# Shaping a nanobody interface against a Streptomyces SseB domain protein

The target was the SseB protein N-terminal domain-containing protein from Streptomyces.

Target sequence: MRREFTALLGEFRRTAVLLPLSDDGLPLAGDFGGVRWLYTFSDEAALARFAAARGAADQEWAYERVLGARLLDAVAPALRVPCGMAVDVASPGDELLLPPISGVVPDAVAVDAGAYGEGNEQ

Starting nanobody, numbered sequentially along the chain: EVQLVESGGGLVQPGGSLTLSCAASGSISSNSPMAWYRQAPGKKRELVAGITVLDFELYMDSVKGRFTISRDNAKNSVYLQMNSLRAEDTAVYYCAASDSYFGLFTPPYWGQGTLVTVSS

Modelled complex:
Amino acid sequence: MRREFTALLGEFRRTAVLLPLSDDGLPLAGDFGGVRWLYTFSDEAALARFAAARGAADQEWAYERVLGARLLDAVAPALRVPCGMAVDVASPGDELLLPPISGVVPDAVAVDAGAYGEGNEQ
Amino acid sequence: EVQLVESGGGLVQPGGSLTLSCAASGSISSNSPMAWYRQAPGKKRELVAGITVLDFELYMDSVKGRFTISRDNAKNSVYLQMNSLRAEDTAVYYCAASDSYFGLFTPPYWGQGTLVTVSS
């Protein structure tokens, strides 16, 4: 399992994914479990499935095409909250969650490396 | 193909405790993401707690500190220990899982549900 996750993480890091933006120009995100999950998509079909699930199938979404490594190493740290990636939400069987832990994000922003402290201190 | 069977629901007084169990069978990895969802009458089904790959645990805010998710990989089972139960925890609780992927927000497999009623 760890080797399989490492391979999927490596693939994500080497892939340019779609990052939809909210109306304020910030990455589209959902908060759960004390983590801000950035919604990212492998392709426009996956984004369209997500939009349809949210009742927005006929709307155009502003999005950036961003390398996965840049999302994990730069974008997530810049948000200054515990931040992970939720890839291909609304595509059952294809979804990948990348939590903000050591080995996924830089240790400086990894929740299990003390970045935000237990209880979101620091 | 994955089958999920929940058990452990019942009637309990406020402040009480219950343990829900979910046994998974079929082509599921011992590290596959598993989650508990719940649905109260007239409300949307909502994610309660989940375990992702690498045993990262997530809890909805209203249950954090009261509920604990755990798993036994040898039995392909996941548990939800529910303490300090409140009337608003009354719902049908569903086990959910993915067979080959690491997601909790769109799980492809669901159990039949087990009813938890918190009432004095």
């Amino acid at each position: 399992m760890r080797r399989e996750f490492t391979a999927l993480l490596g693939e994500f890091r080497r892939t340019a994914v779609l990052l939809p933006l909210s109306d304020d120009g910030l990455p589209l995100a959902g908060d759960f479990g004390g983590v801000r999950w950035l919604y990212t998509f492998s392709d426009e079909a996956a984004l369209a499935r997500f939009a349809a699930a949210r009742g927005a199938a006929d709307q155009e979404w502003a999005y950036e095409r961003v390398l996965g490594a840049r999302l994990l190493d730069a974008v997530a740290p810049a948000l200054r909250v515990p931040c992970g990636m939720a890839v291909d939400v609304a595509s059952p069987g294809d979804e990948l969650l990348l939590p903000p832990i050591s080995g996924v994000v830089p240790d400086a922003v990894a929740v299990d490396a003390g970045a935000y402290g237990e209880g979101n201190e620091q | 193909e994955v089958q999920l069977v929940e058990s452990g629901g019942g009637l309990v007084q406020p402040g009480g405790s219950l343990t829900l169990s979910c046994a998974a069978s079929g082509s599921i990895s011992s590290n596959s993401p598993m989650a508990w969802y719940r649905q109260a009458p007239g409300k949307k089904r909502e994610l309660v707690a989940g375990i992702t790959v690498l045993d990262f645990e997530l809890y909805m805010d209203s249950v954090k500190g009261r509920f604990t998710i755990s798993r036994d990989n040898a039995k392909n089972s996941v548990y939800l220990q529910m303490n300090s139960l409140r009337a608003e925890d009354t719902a049908v609780y569903y086990c959910a899982a993915s067979d080959s992927y690491f997601g909790l927000f769109t799980p492809p497999y669901w159990g039949q549900g087990t009813l938890v009623t918190v009432s004095s």

Every structure and every effect on binding described here was predicted by computation, and none was measured.

## CDR2 and its neighbouring loops

Trial 1 combined N31L/Y59R/G103I, one replacement in each CDR, and was predicted to be very harmful relative to the starting design. The binder's Asn31 had rested on target Met1, while Tyr59 had grazed target Phe32 and Gly33, and Gly103 had skimmed target Glu95 and Leu97. The variant could not be placed reliably on the target, and no single replacement could be blamed. The starting design remained the current lead.

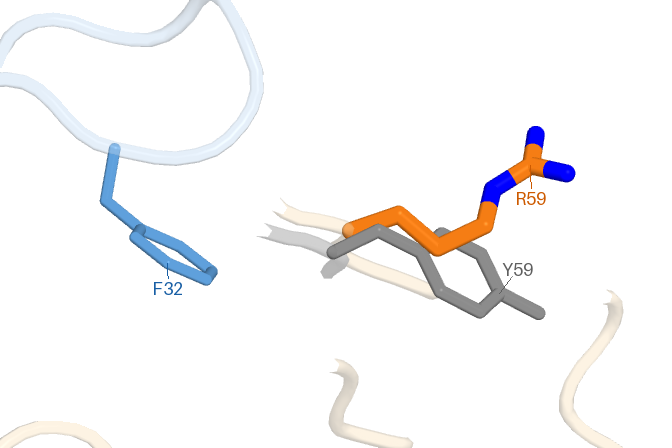
Y59R is shown beside target Phe32, with the old side chain gray, the new one orange and the target blue. These views use one predicted model apiece and draw its polar contacts as dashes; a bond that most other predictions lack is treated as absent in the text.

Trial 2, T52R in CDR2, underperformed badly in silico. The binder's Thr52 had sat at the edge of contact with target Leu97 and Pro99, and with arginine no dependable complex emerged. A long, charged side chain probably suited this nonpolar spot poorly.

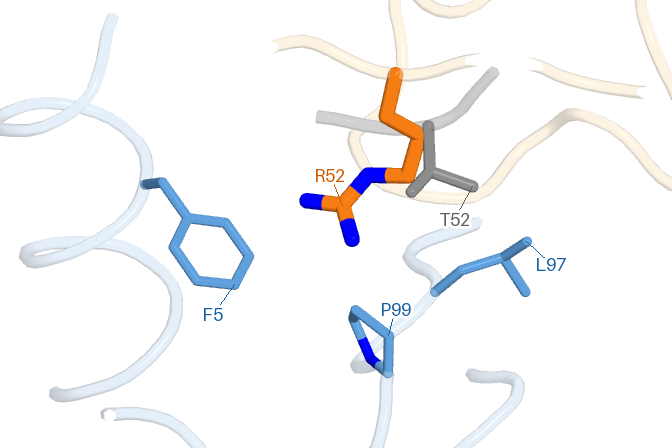
T52R is overlaid on the earlier pose near target Phe5, Leu97 and Pro99.

In trial 3, the CDR3 replacements D99S/F102A/G103A were inferior by the score. Binder position 99 made no lasting contact in either form. Phe102 had lain against target Leu8 and Leu96, whereas Ala102 formed a backbone hydrogen bond with target Glu95, and Ala103 met target Leu97. The binder's Leu104 lost its own contacts with Glu95 and Leu97, so the loop may have traded useful interactions for poorer ones.

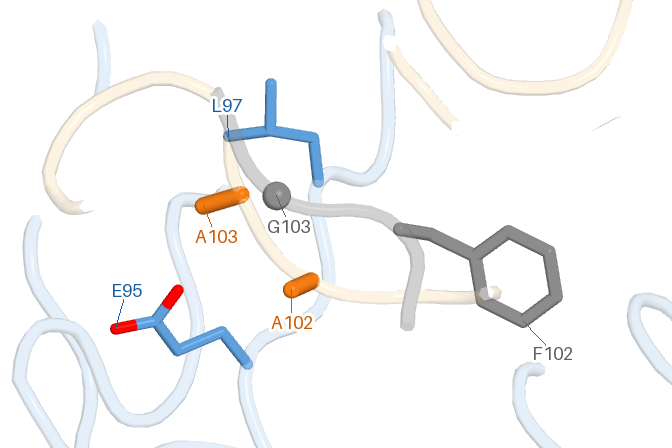
F102A/G103A is shown by target Glu95 and Leu97, with the old binder overlaid on the new pose.

L104Q, in trial 4, was expected to reduce affinity sharply. Leu104 in CDR3 had leaned on target Leu97 while its backbone hydrogen-bonded to target Glu95. The variant had no convincing pose. Since glutamine has the same backbone groups, losing the hydrophobic side chain was the likelier cause.

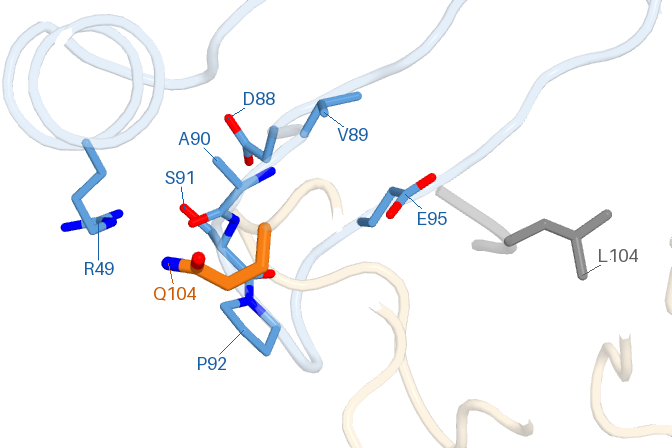
L104Q is overlaid on the earlier pose near target Val89, Pro92 and Glu95.

Trial 5 made Y59I in CDR2, which was far inferior by the score. The binder's Tyr59 had only brushed target Phe32 and Gly33, yet isoleucine left the binding mode unresolved. Such light contacts did not explain so large a loss.

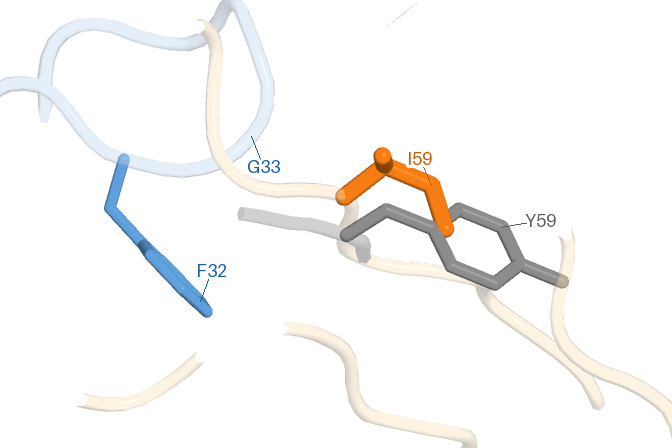
Y59I is shown next to target Phe32 and Gly33.

## The hydrophobic surface and the rim at target Glu95

Trial 6, F102L/G103A/T106D, was predicted to be strongly harmful. The binder's Thr106 had touched target Ala90 and Pro92 and hydrogen-bonded to the Ala90 backbone and to Glu95. Asp106 kept none of this, perhaps because the acidic Glu95 repelled it. Binder residue 102 moved from target Leu8 and Leu96 to Ala86, Val89, Glu95 and Leu97, while the binder's Ala103 found no stable partner. The three effects could not be separated.

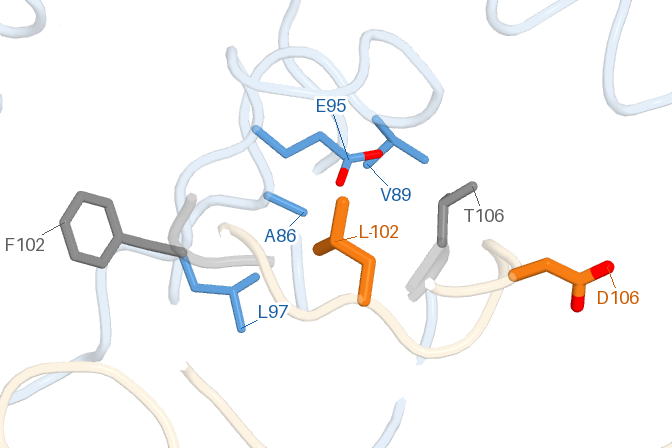
F102L/T106D is shown with target Ala86, Val89, Glu95 and Leu97, the old binder overlaid on the new pose.

Trial 7 introduced L54I in CDR2 and was predicted to be harmless, though no better. Leu54 had contacted target Arg2, Phe5 and Ile101, whereas Ile54 met Phe5 and Pro99. Nearby, the binder's Phe56 gained target Trp37 and lost Val111. These and other exchanges apparently balanced out, and the replacement was not kept.

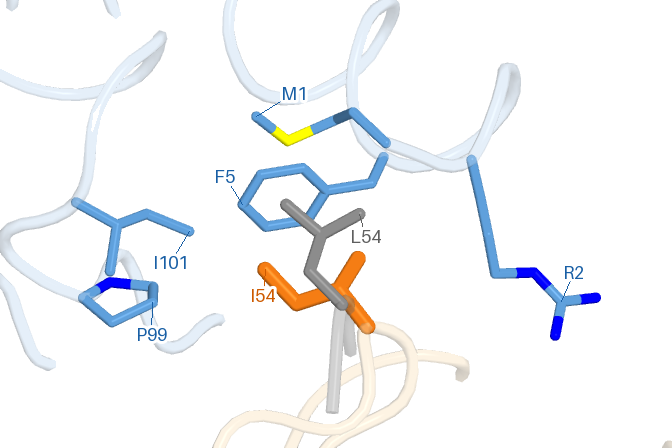
L54I is shown among target Arg2, Phe5, Pro99 and Ile101.

With Y101L/L104I/F105N, trial 8 underperformed severely in silico and gave no trustworthy pose. In CDR3, Tyr101 had lacked a steady partner and Leu104 had met target Glu95 and Leu97, but Phe105 had nestled among target Phe32, Trp37, Ala86, Val89 and Leu97. A small polar asparagine would fill that hydrophobic site poorly, making F105N a plausible cause, although it was not tested alone.

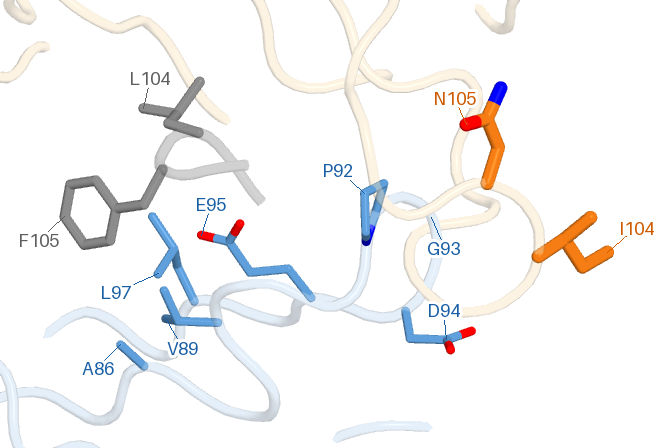
L104I/F105N is overlaid on the earlier pose near target Ala86, Val89, Glu95 and Leu97.

Trial 9, L58W, was expected to reduce affinity greatly. Leu58 in CDR2 had fitted against target Phe32, Gly33 and Trp37, and the tryptophan variant found no reliable placement. Both side chains are hydrophobic, so the bulk or shape of the indole ring was probably the difficulty.

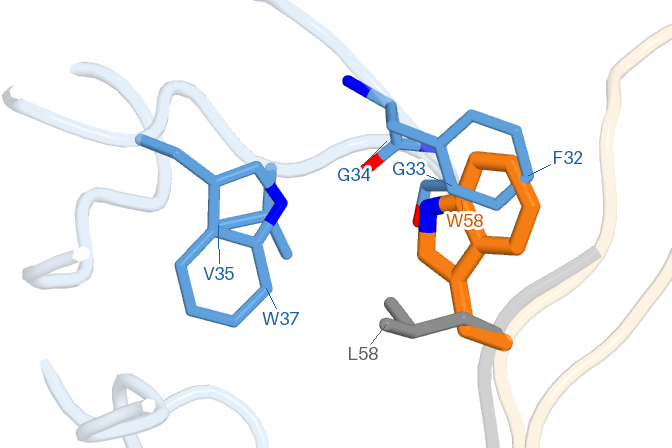
L58W is overlaid on the earlier pose beside target Phe32, Gly33 and Trp37.

## CDR3 and CDR2 near the target's N-terminus

In trial 10, F102S outperformed the current lead in silico. The binder's Phe102 had pressed on target Leu8 and Leu96, whereas Ser102 touched target Gly93 and hydrogen-bonded to its backbone. The binder's Thr106 lost a hydrogen bond to target Glu95. A small polar residue may have let CDR3 settle along the target's backbone more comfortably than a ring did. F102S was carried forward.

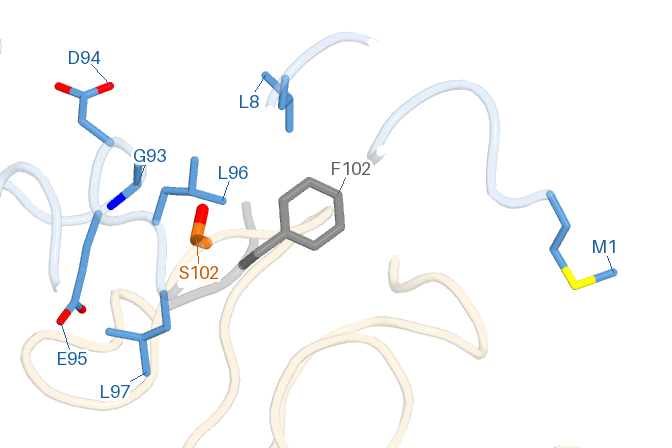
F102S is shown with target Leu8, Gly93, Glu95 and Leu96.

Trial 11 added G103H and was far inferior by the score. In the current lead, Gly103 had formed a backbone-to-backbone hydrogen bond with target Glu95, but His103 merely lay against that residue. Although the binder's Thr106 regained its bond to Glu95, Phe105 lost its own, along with its contacts to target Ala86 and Val89. The larger side chain seemed to unseat this nearby aromatic anchor.

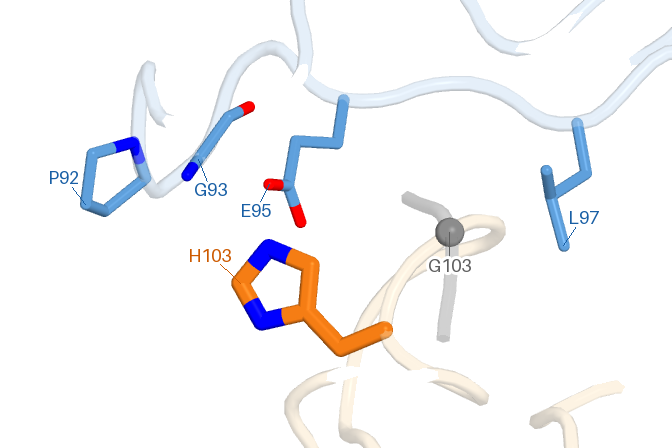
G103H is shown near target Pro92, Gly93, Glu95 and Leu97.

L54E, in trial 12, was expected to enhance affinity. In the current lead, Leu54 had touched target Phe5 and Ile101. Glu54 kept Ile101, reached target Met1, and engaged target Arg2 through a salt bridge and a hydrogen bond to its backbone. The binder's Thr106 also recovered its bond to target Glu95. Glutamate plausibly suited this site because its flexible stem could pack while its tip reached polar groups. L54E joined F102S in the current lead.

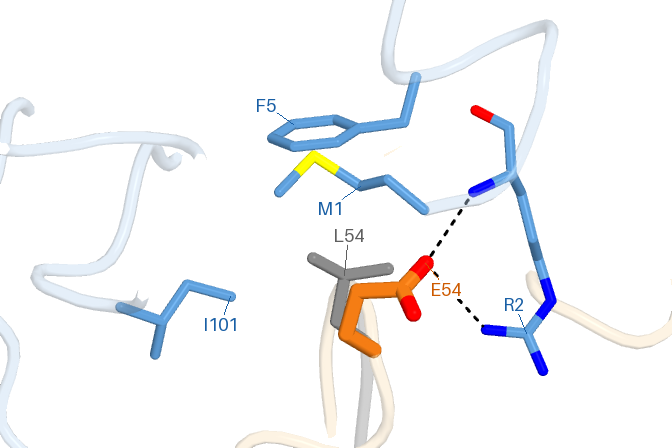
L54E is shown among target Met1, Arg2, Phe5 and Ile101.

Trial 13, E54D/F56V/S100V, was predicted to be highly harmful. The binder's Glu54 had held target Met1, Arg2 and Ile101, Phe56 had covered a patch including target Val35, Trp37, Pro99, Ile101 and Val111, and Ser100 had hydrogen-bonded to the backbone of target Glu95. None of the new residues kept a stable contact, and the nanobody shifted on the target. Shortening two CDR2 side chains while removing a CDR3 hydroxyl probably took away too much support at once.

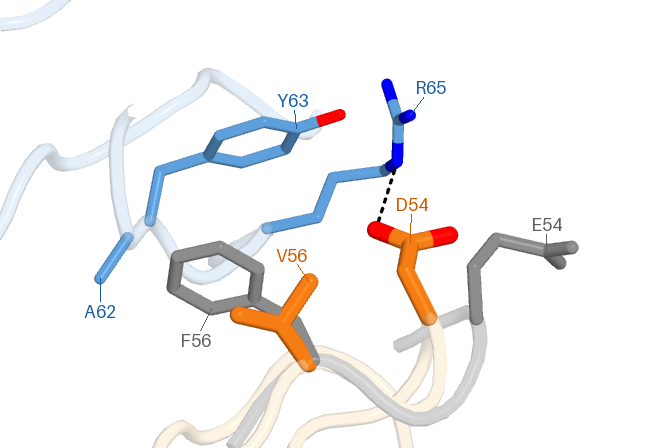
E54D/F56V is shown with target Ala62, Tyr63 and Arg65, the old binder overlaid on the new pose.

## Around target Phe5, Leu97 and Pro99

Trial 14 brought T52I/Y101V/G103A and was superior by the score. The binder's Thr52 had held no steady contact, but Ile52 reached target Leu97 and Pro99, a good chemical match for a nonpolar side chain. Tyr101 had by then lain against target Glu4 and Leu8, and Val101 instead met Glu4 and Phe5. Ala103 rested on target Glu95, which glycine had only grazed. Closer packing was a reasonable explanation, though no one replacement could take the credit. All three were kept.

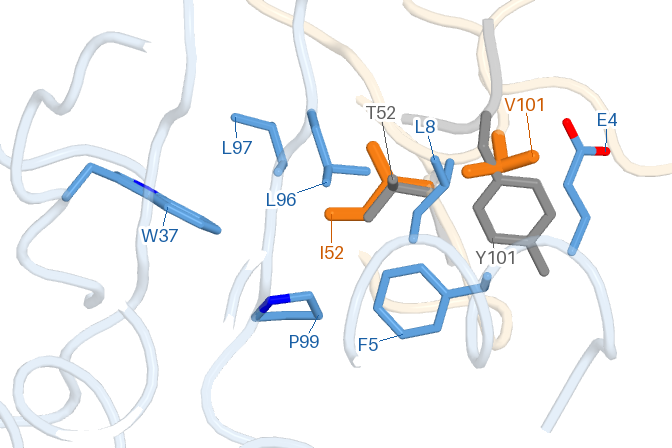
T52I/Y101V is shown with target Glu4, Phe5, Leu8, Leu97 and Pro99.

I52T/S102F/P108D, in trial 15, underperformed by a wide margin in silico. Restoring the binder's Thr52 gave up target Leu97 and Pro99. In the current lead, Ser102 had nestled against target Phe5 and Leu97, bonding to the Leu97 backbone through both its main chain and its hydroxyl. Phe102 kept the main-chain bond and spread over target Glu4, Phe5, Leu8 and Leu96, while the binder's Val101 lost Phe5. Binder position 108 stayed at the fringe, near target Pro92. Any of the three replacements could have contributed.

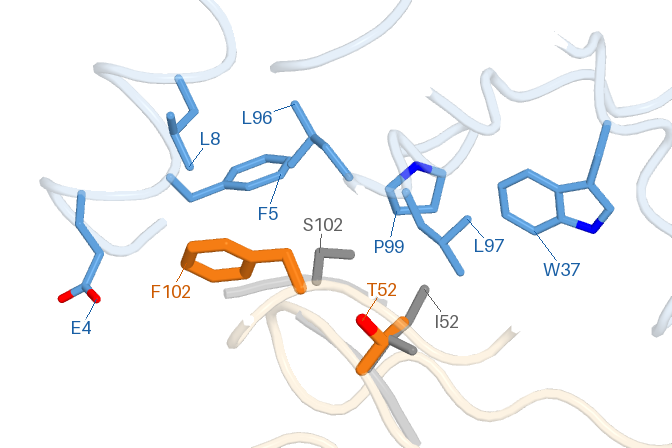
I52T/S102F is shown with target Phe5, Leu8, Leu96, Leu97 and Pro99.

Trial 16, E54M, was about level with the current lead by the score and was not adopted. The binder's Met54 preserved the contacts with target Met1 and Ile101 but lost the hydrogen bond to the Arg2 backbone. The salt bridge had already been absent from the current lead. At this stage, a long, unbranched side chain seemed to matter more than a negative charge.

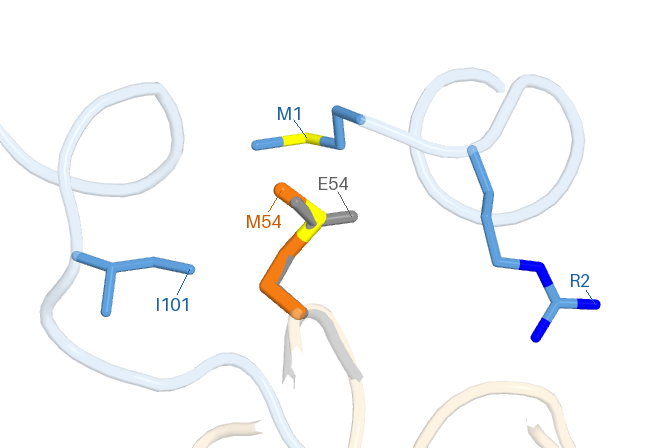
E54M is shown beside target Met1, Arg2 and Ile101.

Trial 17 made S102Y, which was expected to reduce affinity substantially. The binder's Tyr102 lay on target Leu8 and Leu96, giving up serine's contacts with target Phe5 and Leu97, including the hydrogen bonds. The binder's Val101 also lost target Phe5, and Phe105 lost target Phe32. Together with trial 10, this suggested that an aromatic ring here hindered the fit of CDR3, even when it carried a hydroxyl.

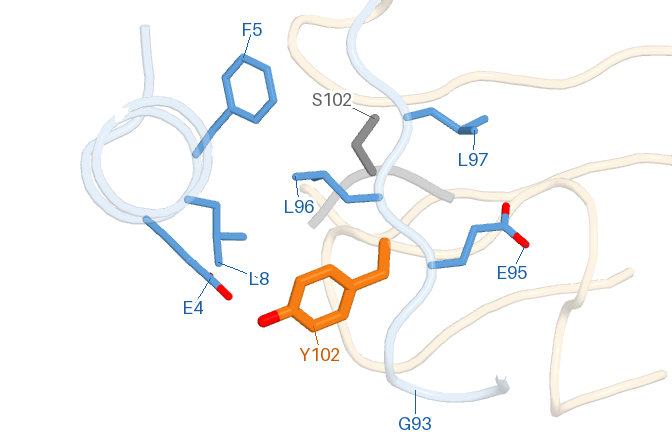
S102Y is shown with target Phe5, Leu8, Leu96 and Leu97.

## The whole interface

The best design came from trial 14 and carried T52I/L54E/Y101V/F102S/G103A. It far outperformed the starting nanobody in silico, and its interface was predicted with confidence.

Final sequence: EVQLVESGGGLVQPGGSLTLSCAASGSISSNSPMAWYRQAPGKKRELVAGIIVEDFELYMDSVKGRFTISRDNAKNSVYLQMNSLRAEDTAVYYCAASDSVSALFTPPYWGQGTLVTVSS

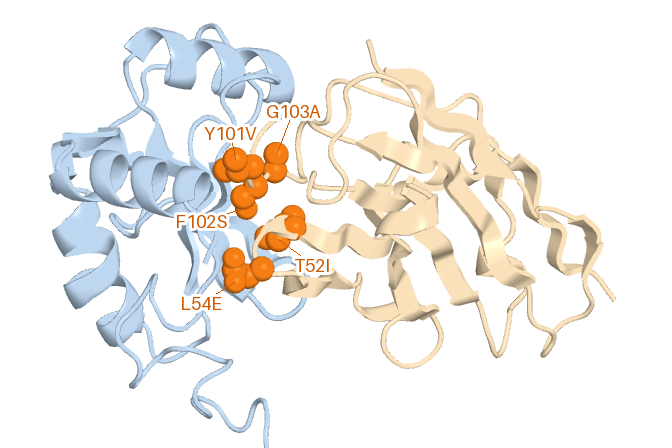
The final complex is shown with the target pale blue, the binder pale orange and the side chains that differ from the start as orange spheres.

The predictions favored a binder with a hydrophobic core: Phe105 among target Phe32, Trp37, Ala86, Val89 and Leu97, supported by Leu58 and Leu104, with Phe56 on target Val35, Pro99, Ile101 and Val111. Beside that core they favored CDR3 hydrogen bonds, from a small polar Ser102 to the backbone of target Leu97 and from Thr106 to target Ala90 and Glu95. Binder position 54 did best with a long, flexible glutamate or methionine, and the nonpolar Ile52, Val101 and Ala103 helped as a set.

The predictions disfavored aromatic rings at binder position 102, histidine at 103, tryptophan at 58, arginine at 52, glutamine at 104 and isoleucine in place of Tyr59. Replacing the binder's Phe56, Phe105 or Thr106 also looked risky, although each was changed only alongside other residues.